The target is a transcriptional regulator.

Target sequence: MILLVQYVATIIQVRHYKKYVDKIVSHYKGKEGYFLYSGMNRRKFSSGAMAMIVVNKDYVIEDCYILKGISVFSKFKKYEKYIGHHVAKILDDHHEFTENAAGKKRQIPSLLAALSMAAENAIVSISKKKLSI

Starting nanobody, numbered sequentially along the chain: QVQLVESGGGLVQAGGTLKLSCAASGSITLILRQAWYRQAPGKQRELVASILGDTYTSYADSVKGRFTISKDNAENTLYLRMNSLKPEDTAVYYCKAFILVGDGSSYYWGQGTQVTVSS

Predicted starting complex, target first:
Amino acid sequence: MILLVQYVATIIQVRHYKKYVDKIVSHYKGKEGYFLYSGMNRRKFSSGAMAMIVVNKDYVIEDCYILKGISVFSKFKKYEKYIGHHVAKILDDHHEFTENAAGKKRQIPSLLAALSMAAENAIVSISKKKLSI
Amino acid sequence: QVQLVESGGGLVQAGGTLKLSCAASGSITLILRQAWYRQAPGKQRELVASILGDTYTSYADSVKGRFTISKDNAENTLYLRMNSLKPEDTAVYYCKAFILVGDGSSYYWGQGTQVTVSS
């Protein structure tokens, strides 16, 4: 019974994620030079997070969406903090947090970890594209 | 094996100038992001400056206008030019880089170089 409920919940979560990705992609249909990157940080106690960023070829964040808490009731929402900023801003905030928290608190917020994963994926992907040009 | 080696530290009088270098060696496909950190005695390590690609730079408020981060892609070397040095800048300075090796990316740290600014 519990395994069946978890299986169905996972399917619902995957379908919600895919539907939201399709919504974002359709908004950028016919536009060139925009790339979608995602990151996730799964935590005990159901406090994980997901993030998606739309980034242009100059590493600038055009759009950002977050999901706090990984449950069937969680919905992506627009996150304004990093829009218009370079993806490196997310990594600067991540590094500033870890340096300020060293020795006191070992875990960064799950949202910042998810955003940082998305930013790192963007940096790797975009930088590879520039190398081959 | 990737290695980062800092150099250029030393003793300098207040108001002086110093230039740090961080040479990267090993099997490097692409250097993605580079940064300088520092750690003063009894304090936590802090971000000083970062550079991503060829054009994006960021600085801690305490060093803006005095320090300049730069790099030489041909030599895989990162620089920090430090002007108008203050005793508060005394610290061990560390180089950090986000580097692609083959298909995998990782963070690497240098060993650090001591900068001492006397009054």

All structures and outcomes here come from computational predictions assessed at the interface, and none has been measured.

## Design 1

The starting nanobody is the first reference. What happens when it receives R33K and Q34M in CDR1 and F98L in CDR3?

Prediction: The design ranks far lower. In the reference, the binder's Arg33 forms a salt bridge with target Asp92, hydrogen-bonds to His95 and lies against Leu91. Binder Phe98 rests on target Glu120 and Val124, while Gln34 has no consistent partner. Lysine keeps the charge but offers fewer hydrogen-bond donors, and leucine lacks a broad aromatic face. Either could matter, but the variant cannot be placed reliably on the target, and the substitutions cannot be judged separately.

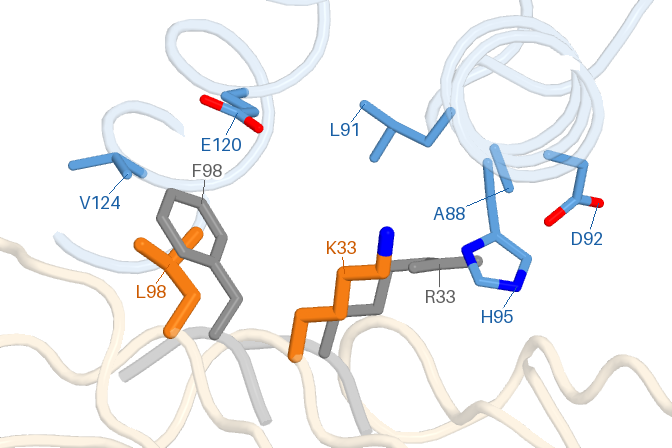
R33K and F98L near target Asp92, His95, Glu120 and Val124, with old side chains in gray, new ones in orange and target residues in blue. Only one of the repeated predictions is pictured each time, with dashes for its possible hydrogen bonds; the description keeps to bonds found in a majority of the models.

## Design 2

How does R33Q fare on its own?

Prediction: It is predicted to weaken binding. Glutamine can form hydrogen bonds, but it is shorter than arginine and uncharged, so it cannot reproduce the salt bridge to target Asp92. The new binding position is uncertain, leaving that loss a likely explanation only. Arg33 stays.

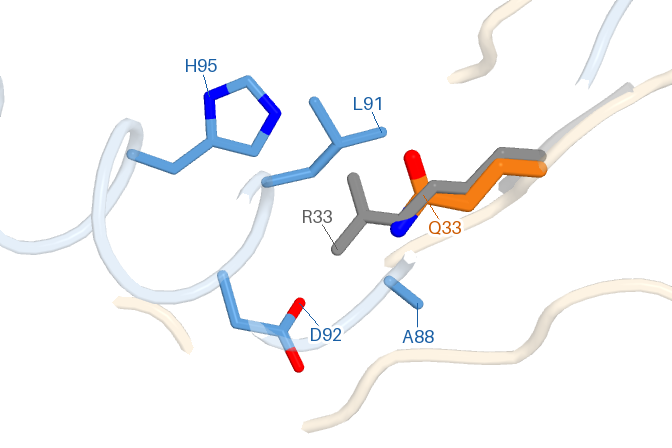
R33Q beside target Leu91, Asp92 and His95.

## Design 3

What is the effect of Y56T and T57I in CDR2, together with F98L?

Prediction: The calculation strongly disfavors the combination. The binder's Tyr56 ordinarily lies against target His86 and Ala88, whereas Thr57 makes no lasting contact. With Phe98 also replaced, aromatic rings give way to smaller side chains on separate patches. Lost packing is a plausible cause, though no dependable arrangement of the complex emerges to confirm it.

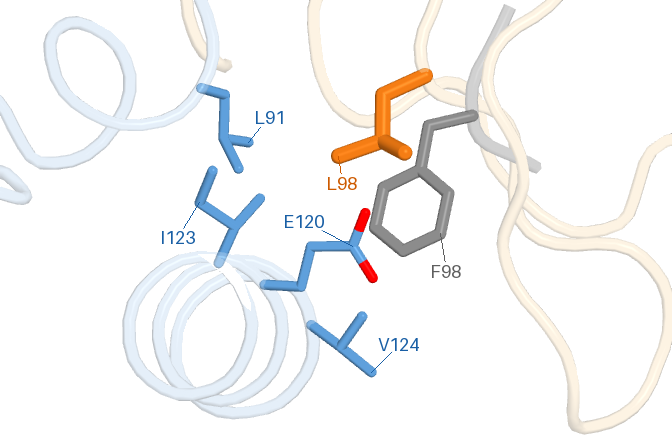
F98L with target Leu91, Glu120, Ile123 and Val124.

## Design 4

How do L52F in CDR2 and D103E and G104R in CDR3 affect the ranking?

Prediction: The design ranks higher. The binder's Phe52 keeps leucine's contacts with target Tyr59, His86 and Ile123, though not Ala88, and a flat ring may suit these aromatic and aliphatic neighbors. Asp103 has no regular partner, but the longer Glu103 reaches target Lys128 and forms a salt bridge. Like the glycine it replaces, Arg104 does not engage the target consistently.

Elsewhere, binder Tyr56 gains packing against target Asp92, and binder Leu32 loses touch with Val124. The ring and the salt bridge are both credible contributors, but neither is tested alone. All three substitutions carry forward into the new reference.

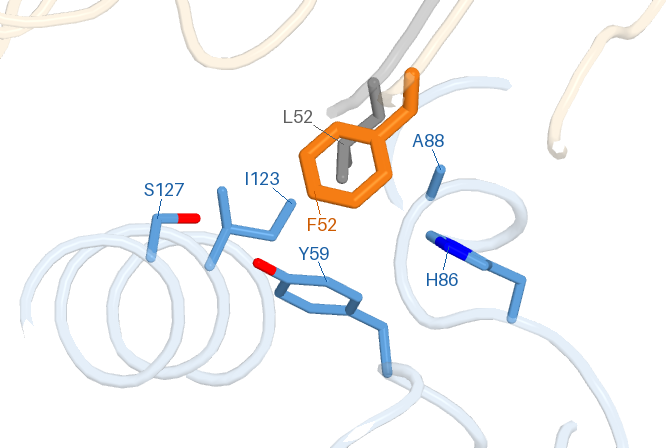
L52F among target Tyr59, His86, Ala88 and Ile123.

## Design 5

What follows from Y56L in CDR2 with F98H and S105V in CDR3?

Prediction: Predicted binding is much weaker. The nanobody adopts a different orientation. Its Tyr56 covers target His86, Ala88 and Asp92 in the reference and hydrogen-bonds to Asp92, but leucine has no hydroxyl and retains only His86. His98 leaves the Glu120 and Val124 patch for target Leu91. Val105 settles against target Leu91 and Ile123, where serine only grazes Val124. That new hydrophobic packing apparently cannot compensate for the rearrangement.

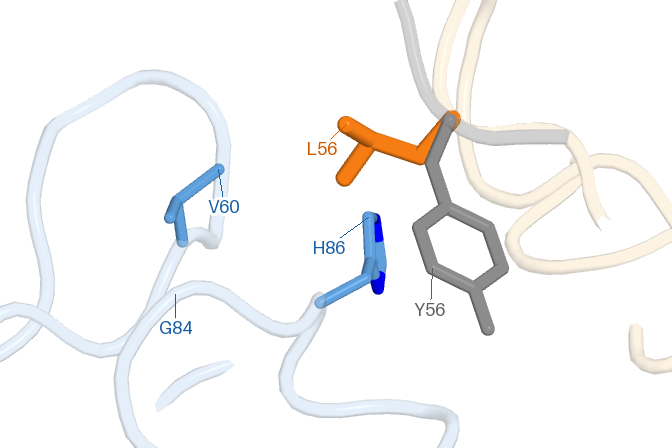
Y56L with target Val60, Gly84 and His86, the two binders superimposed.

## Design 6

Where does a design with Y56T, E103S and Y107N rank?

Prediction: It ranks far below the reference. Each substitution shortens a side chain that has a polar partner on the target: Tyr56 bonds to Asp92, Glu103 pairs with Lys128, and Tyr107 in CDR3 both hydrogen-bonds to Glu120 and leans on it. The replacements are polar too, but probably lack the reach and surface to do the same work. Their own contacts are unknown because the modelled complex is unreliable.

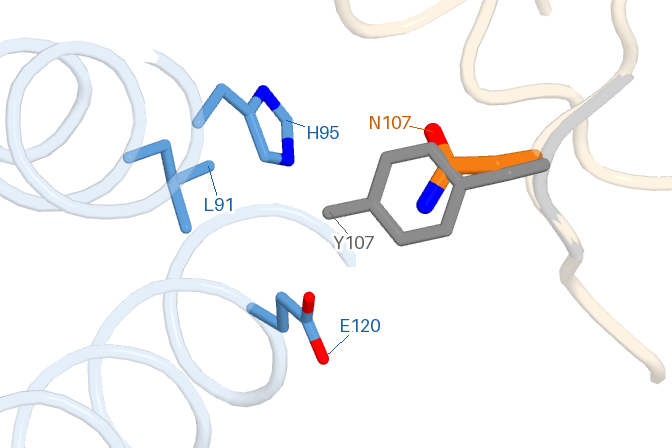
Y107N near target Leu91, His95 and Glu120, the two binders superimposed.

## Design 7

What does the calculation make of S50D in CDR2 plus F98G and L100Q in CDR3?

Prediction: The set is predicted to be highly deleterious. The binder's Ser50 hydrogen-bonds to target Asp92, so an aspartate here would bring like charges together. Glycine removes the Phe98 side chain entirely, and glutamine puts a polar group where Leu100 lies along target Lys128. Any of these could explain the result, and the structure is too uncertain to choose among them.

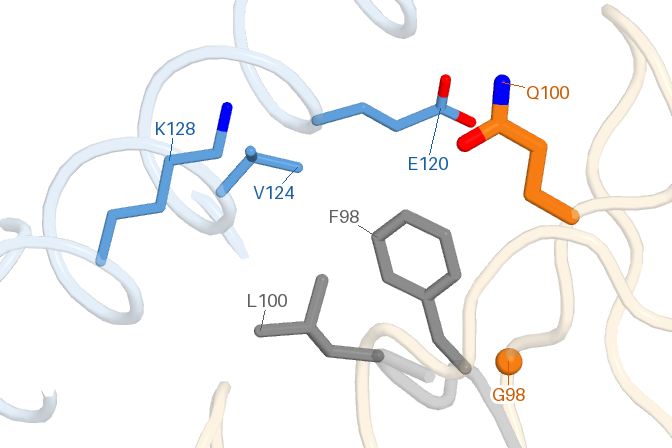
F98G and L100Q with target Glu120, Val124 and Lys128.

## Design 8

What does Y56D do as a single substitution?

Prediction: Binding is predicted to weaken. The nanobody shifts, and its Asp56 only brushes target His85 and His86. Gone are the tyrosine's packing on Ala88 and Asp92 and its hydrogen bond to Asp92, whose negative charge may also repel the aspartate. Together with the threonine and leucine variants, this suggests that the position benefits from a long aromatic side chain with a hydrogen-bond donor.

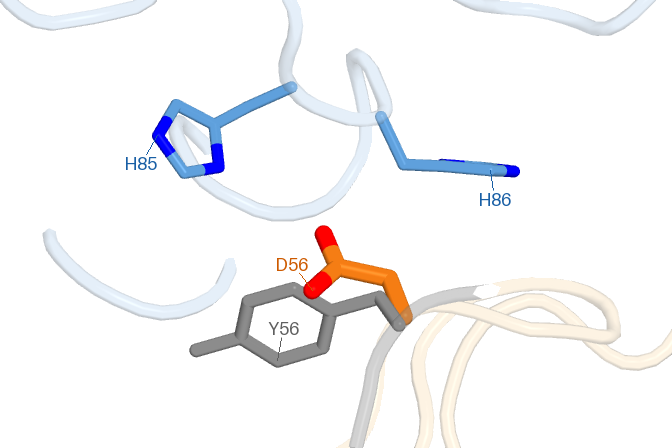
Y56D near target His85 and His86, the two binders superimposed.

## Design 9

What happens with F52L, E103D and Y107Q?

Prediction: The design is strongly disfavored, and its placement on the target is unresolved. The first two substitutions restore starting residues, giving up the ring beside target Tyr59 and the length that reaches Lys128. The third removes the ring against target Glu120. Because the starting nanobody forms a defined interface with Leu52 and Asp103, Gln107 is a reasonable suspect, but it is not isolated and Arg104 is also present.

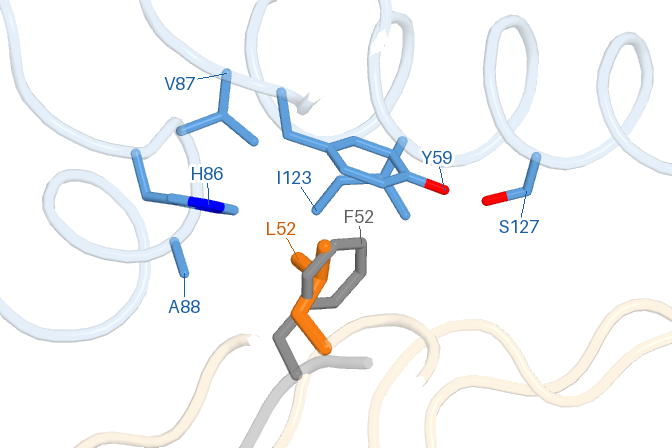
F52L among target Tyr59, His86, Ala88 and Ile123.

## Design 10

How does S58I in CDR2 compare with the reference?

Prediction: It is predicted to weaken binding greatly. The binder's Ser58 hydrogen-bonds to target Asp92, whereas isoleucine can only press against it. Binder Ser50 also loses its hydrogen bond to Asp92, and framework Leu47 loses its packing there. A bulky nonpolar group probably crowds the carboxylate and deprives it of polar partners, so the disruption spreads beyond the substituted position.

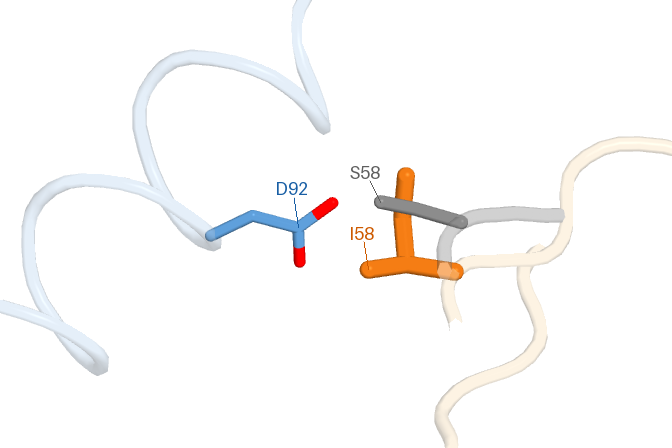
S58I beside target Asp92.

## Design 11

What is the effect of Y107H alone?

Prediction: The substitution is predicted to be beneficial. Histidine preserves both the hydrogen bond and the packing with target Glu120, and binder Phe98 now also reaches target Ile123. The smaller ring may let CDR3 settle more closely, although the nearly unchanged contacts explain the gain only in part. Unlike the asparagine and glutamine tried in combinations, histidine is both aromatic and a hydrogen-bond donor. This design becomes the reference.

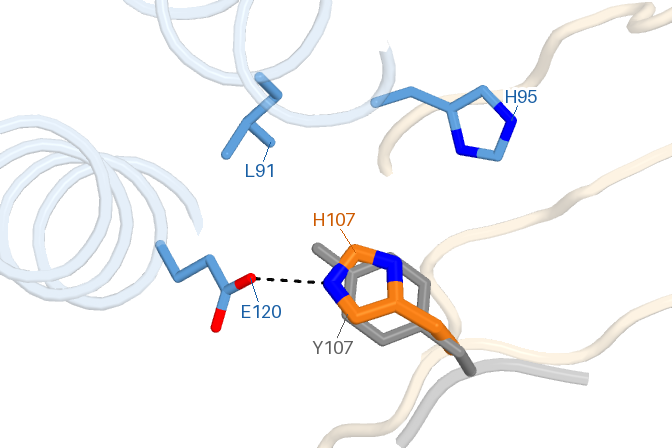
Y107H with target Leu91, His95 and Glu120.

## Design 12

How does the nanobody respond to L30I in CDR1 with F98L and V101E in CDR3?

Prediction: Its rank falls sharply. In the reference, binder Leu30 touches target Leu131, Phe98 spans target Glu120, Ile123 and Val124, and Val101 has no stable partner. Isoleucine changes the branching at position 30, and leucine may be too small to cover the Phe98 patch. With no trustworthy model of the complex, a contribution from the added negative charge cannot be excluded either.

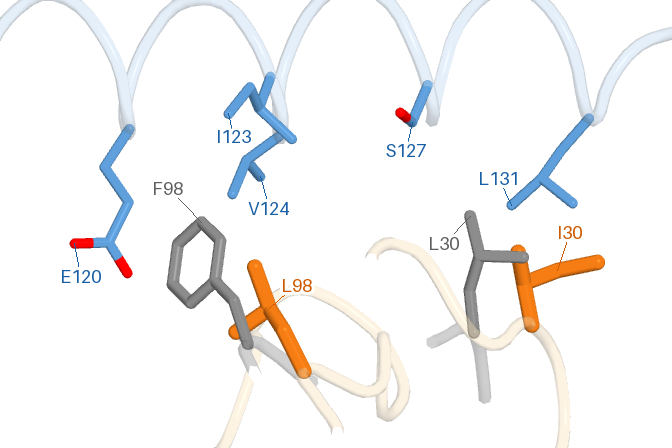
F98L and L30I with target Glu120, Ile123, Val124 and Leu131.

## Design 13

What results from L30R and L32V in CDR1, combined with F98L?

Prediction: The calculation heavily disfavors this design and finds no convincing fit. Arginine introduces a charge at the binder position facing target Leu131, valine shortens the Leu32 side chain that meets target Ile123, and the Phe98 ring is removed. All three could erode hydrophobic packing along the same target helix. Every design lacking Phe98 ranks far lower, which points to its importance, though it is never replaced alone.

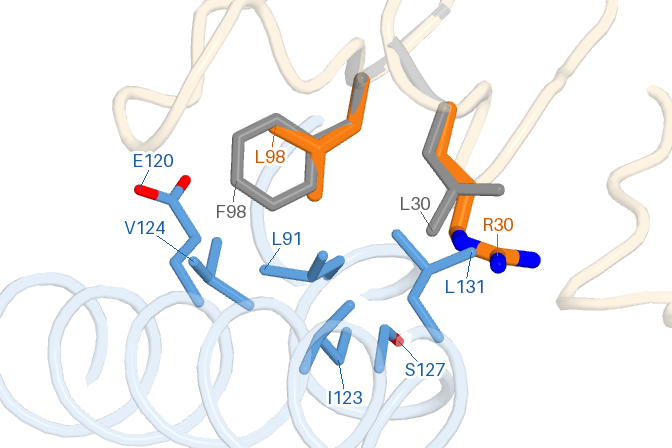
F98L and L30R near target Ile123, Val124 and Leu131, the two binders superimposed.

## Design 14

What does the single substitution F52W do?

Prediction: Predicted binding is far weaker. The binder's Phe52 sits among target Tyr59, His86 and Ile123, and tryptophan's larger fused rings may not fit that space. Crowding remains an inference, since the variant has no well-defined binding position, but aromatic character alone is evidently insufficient.

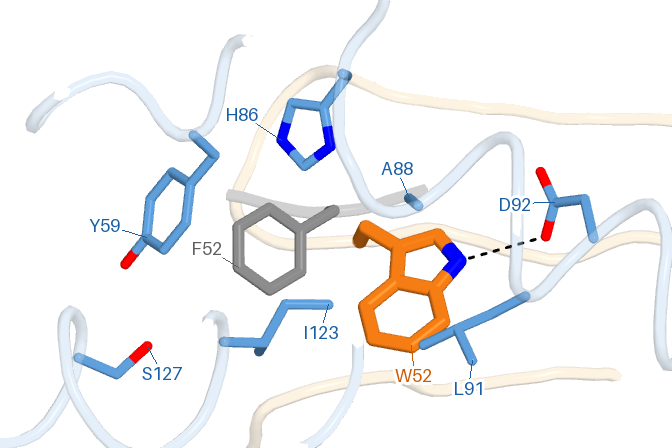
F52W among target Tyr59, His86, Ala88 and Ile123.

## Design 15

How do L30V, F52E and L100P fare together?

Prediction: They rank much lower than the reference. Valine shortens the side chain facing target Leu131, and glutamate brings a charge to the largely nonpolar site by target Tyr59 and Ile123. Proline replaces the leucine against target Lys128 and constrains the CDR3 backbone. Each is a possible liability, but the complex is too poorly determined to apportion the loss.

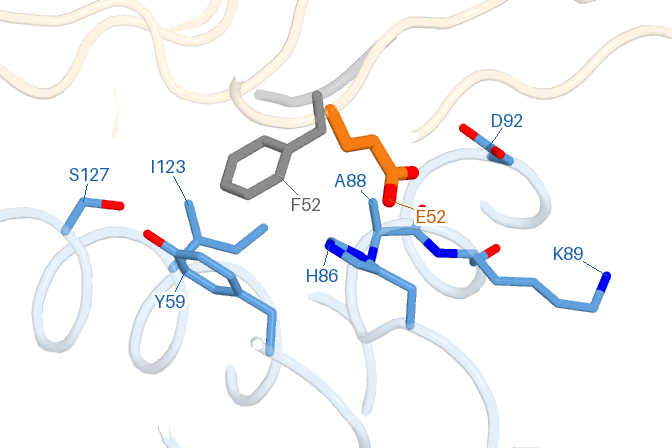
F52E near target Tyr59, His86 and Ile123, the two binders superimposed.

## What the target wants

Design 11 is the best overall. It carries L52F, D103E, G104R and Y107H, ranks far above the start and has a confidently predicted interface.

Final sequence: QVQLVESGGGLVQAGGTLKLSCAASGSITLILRQAWYRQAPGKQRELVASIFGDTYTSYADSVKGRFTISKDNAENTLYLRMNSLKPEDTAVYYCKAFILVGERSSHYWGQGTQVTVSS

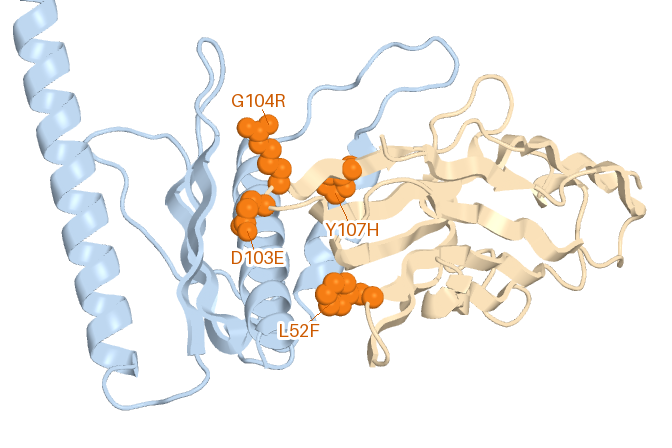
The final complex, with the target in pale blue, the binder in pale orange and side chains that differ from the start as orange spheres.

Around target Asp92, the predictions favor a positive charge and hydrogen-bond donors: the binder's Arg33, Ser50 and Tyr56. They also favor a small polar residue at position 58, although Ser58's own hydrogen bond is not evident in the final model.

For packing, they favor binder Phe52 against target Tyr59, His86 and Ile123. The helix from target Glu120 to Leu131 is covered by binder Leu30, Leu32, Phe98 and Leu100, whose support comes only from combined substitutions. Along that helix, the preferred design pairs the binder's His107 with target Glu120 and its Glu103 with target Lys128.

The clearest things to avoid, according to the predictions, are losing the charge at binder position 33, tryptophan at 52, aspartate at 56 and nonpolar bulk at 58. Replacing Phe98 also appears risky.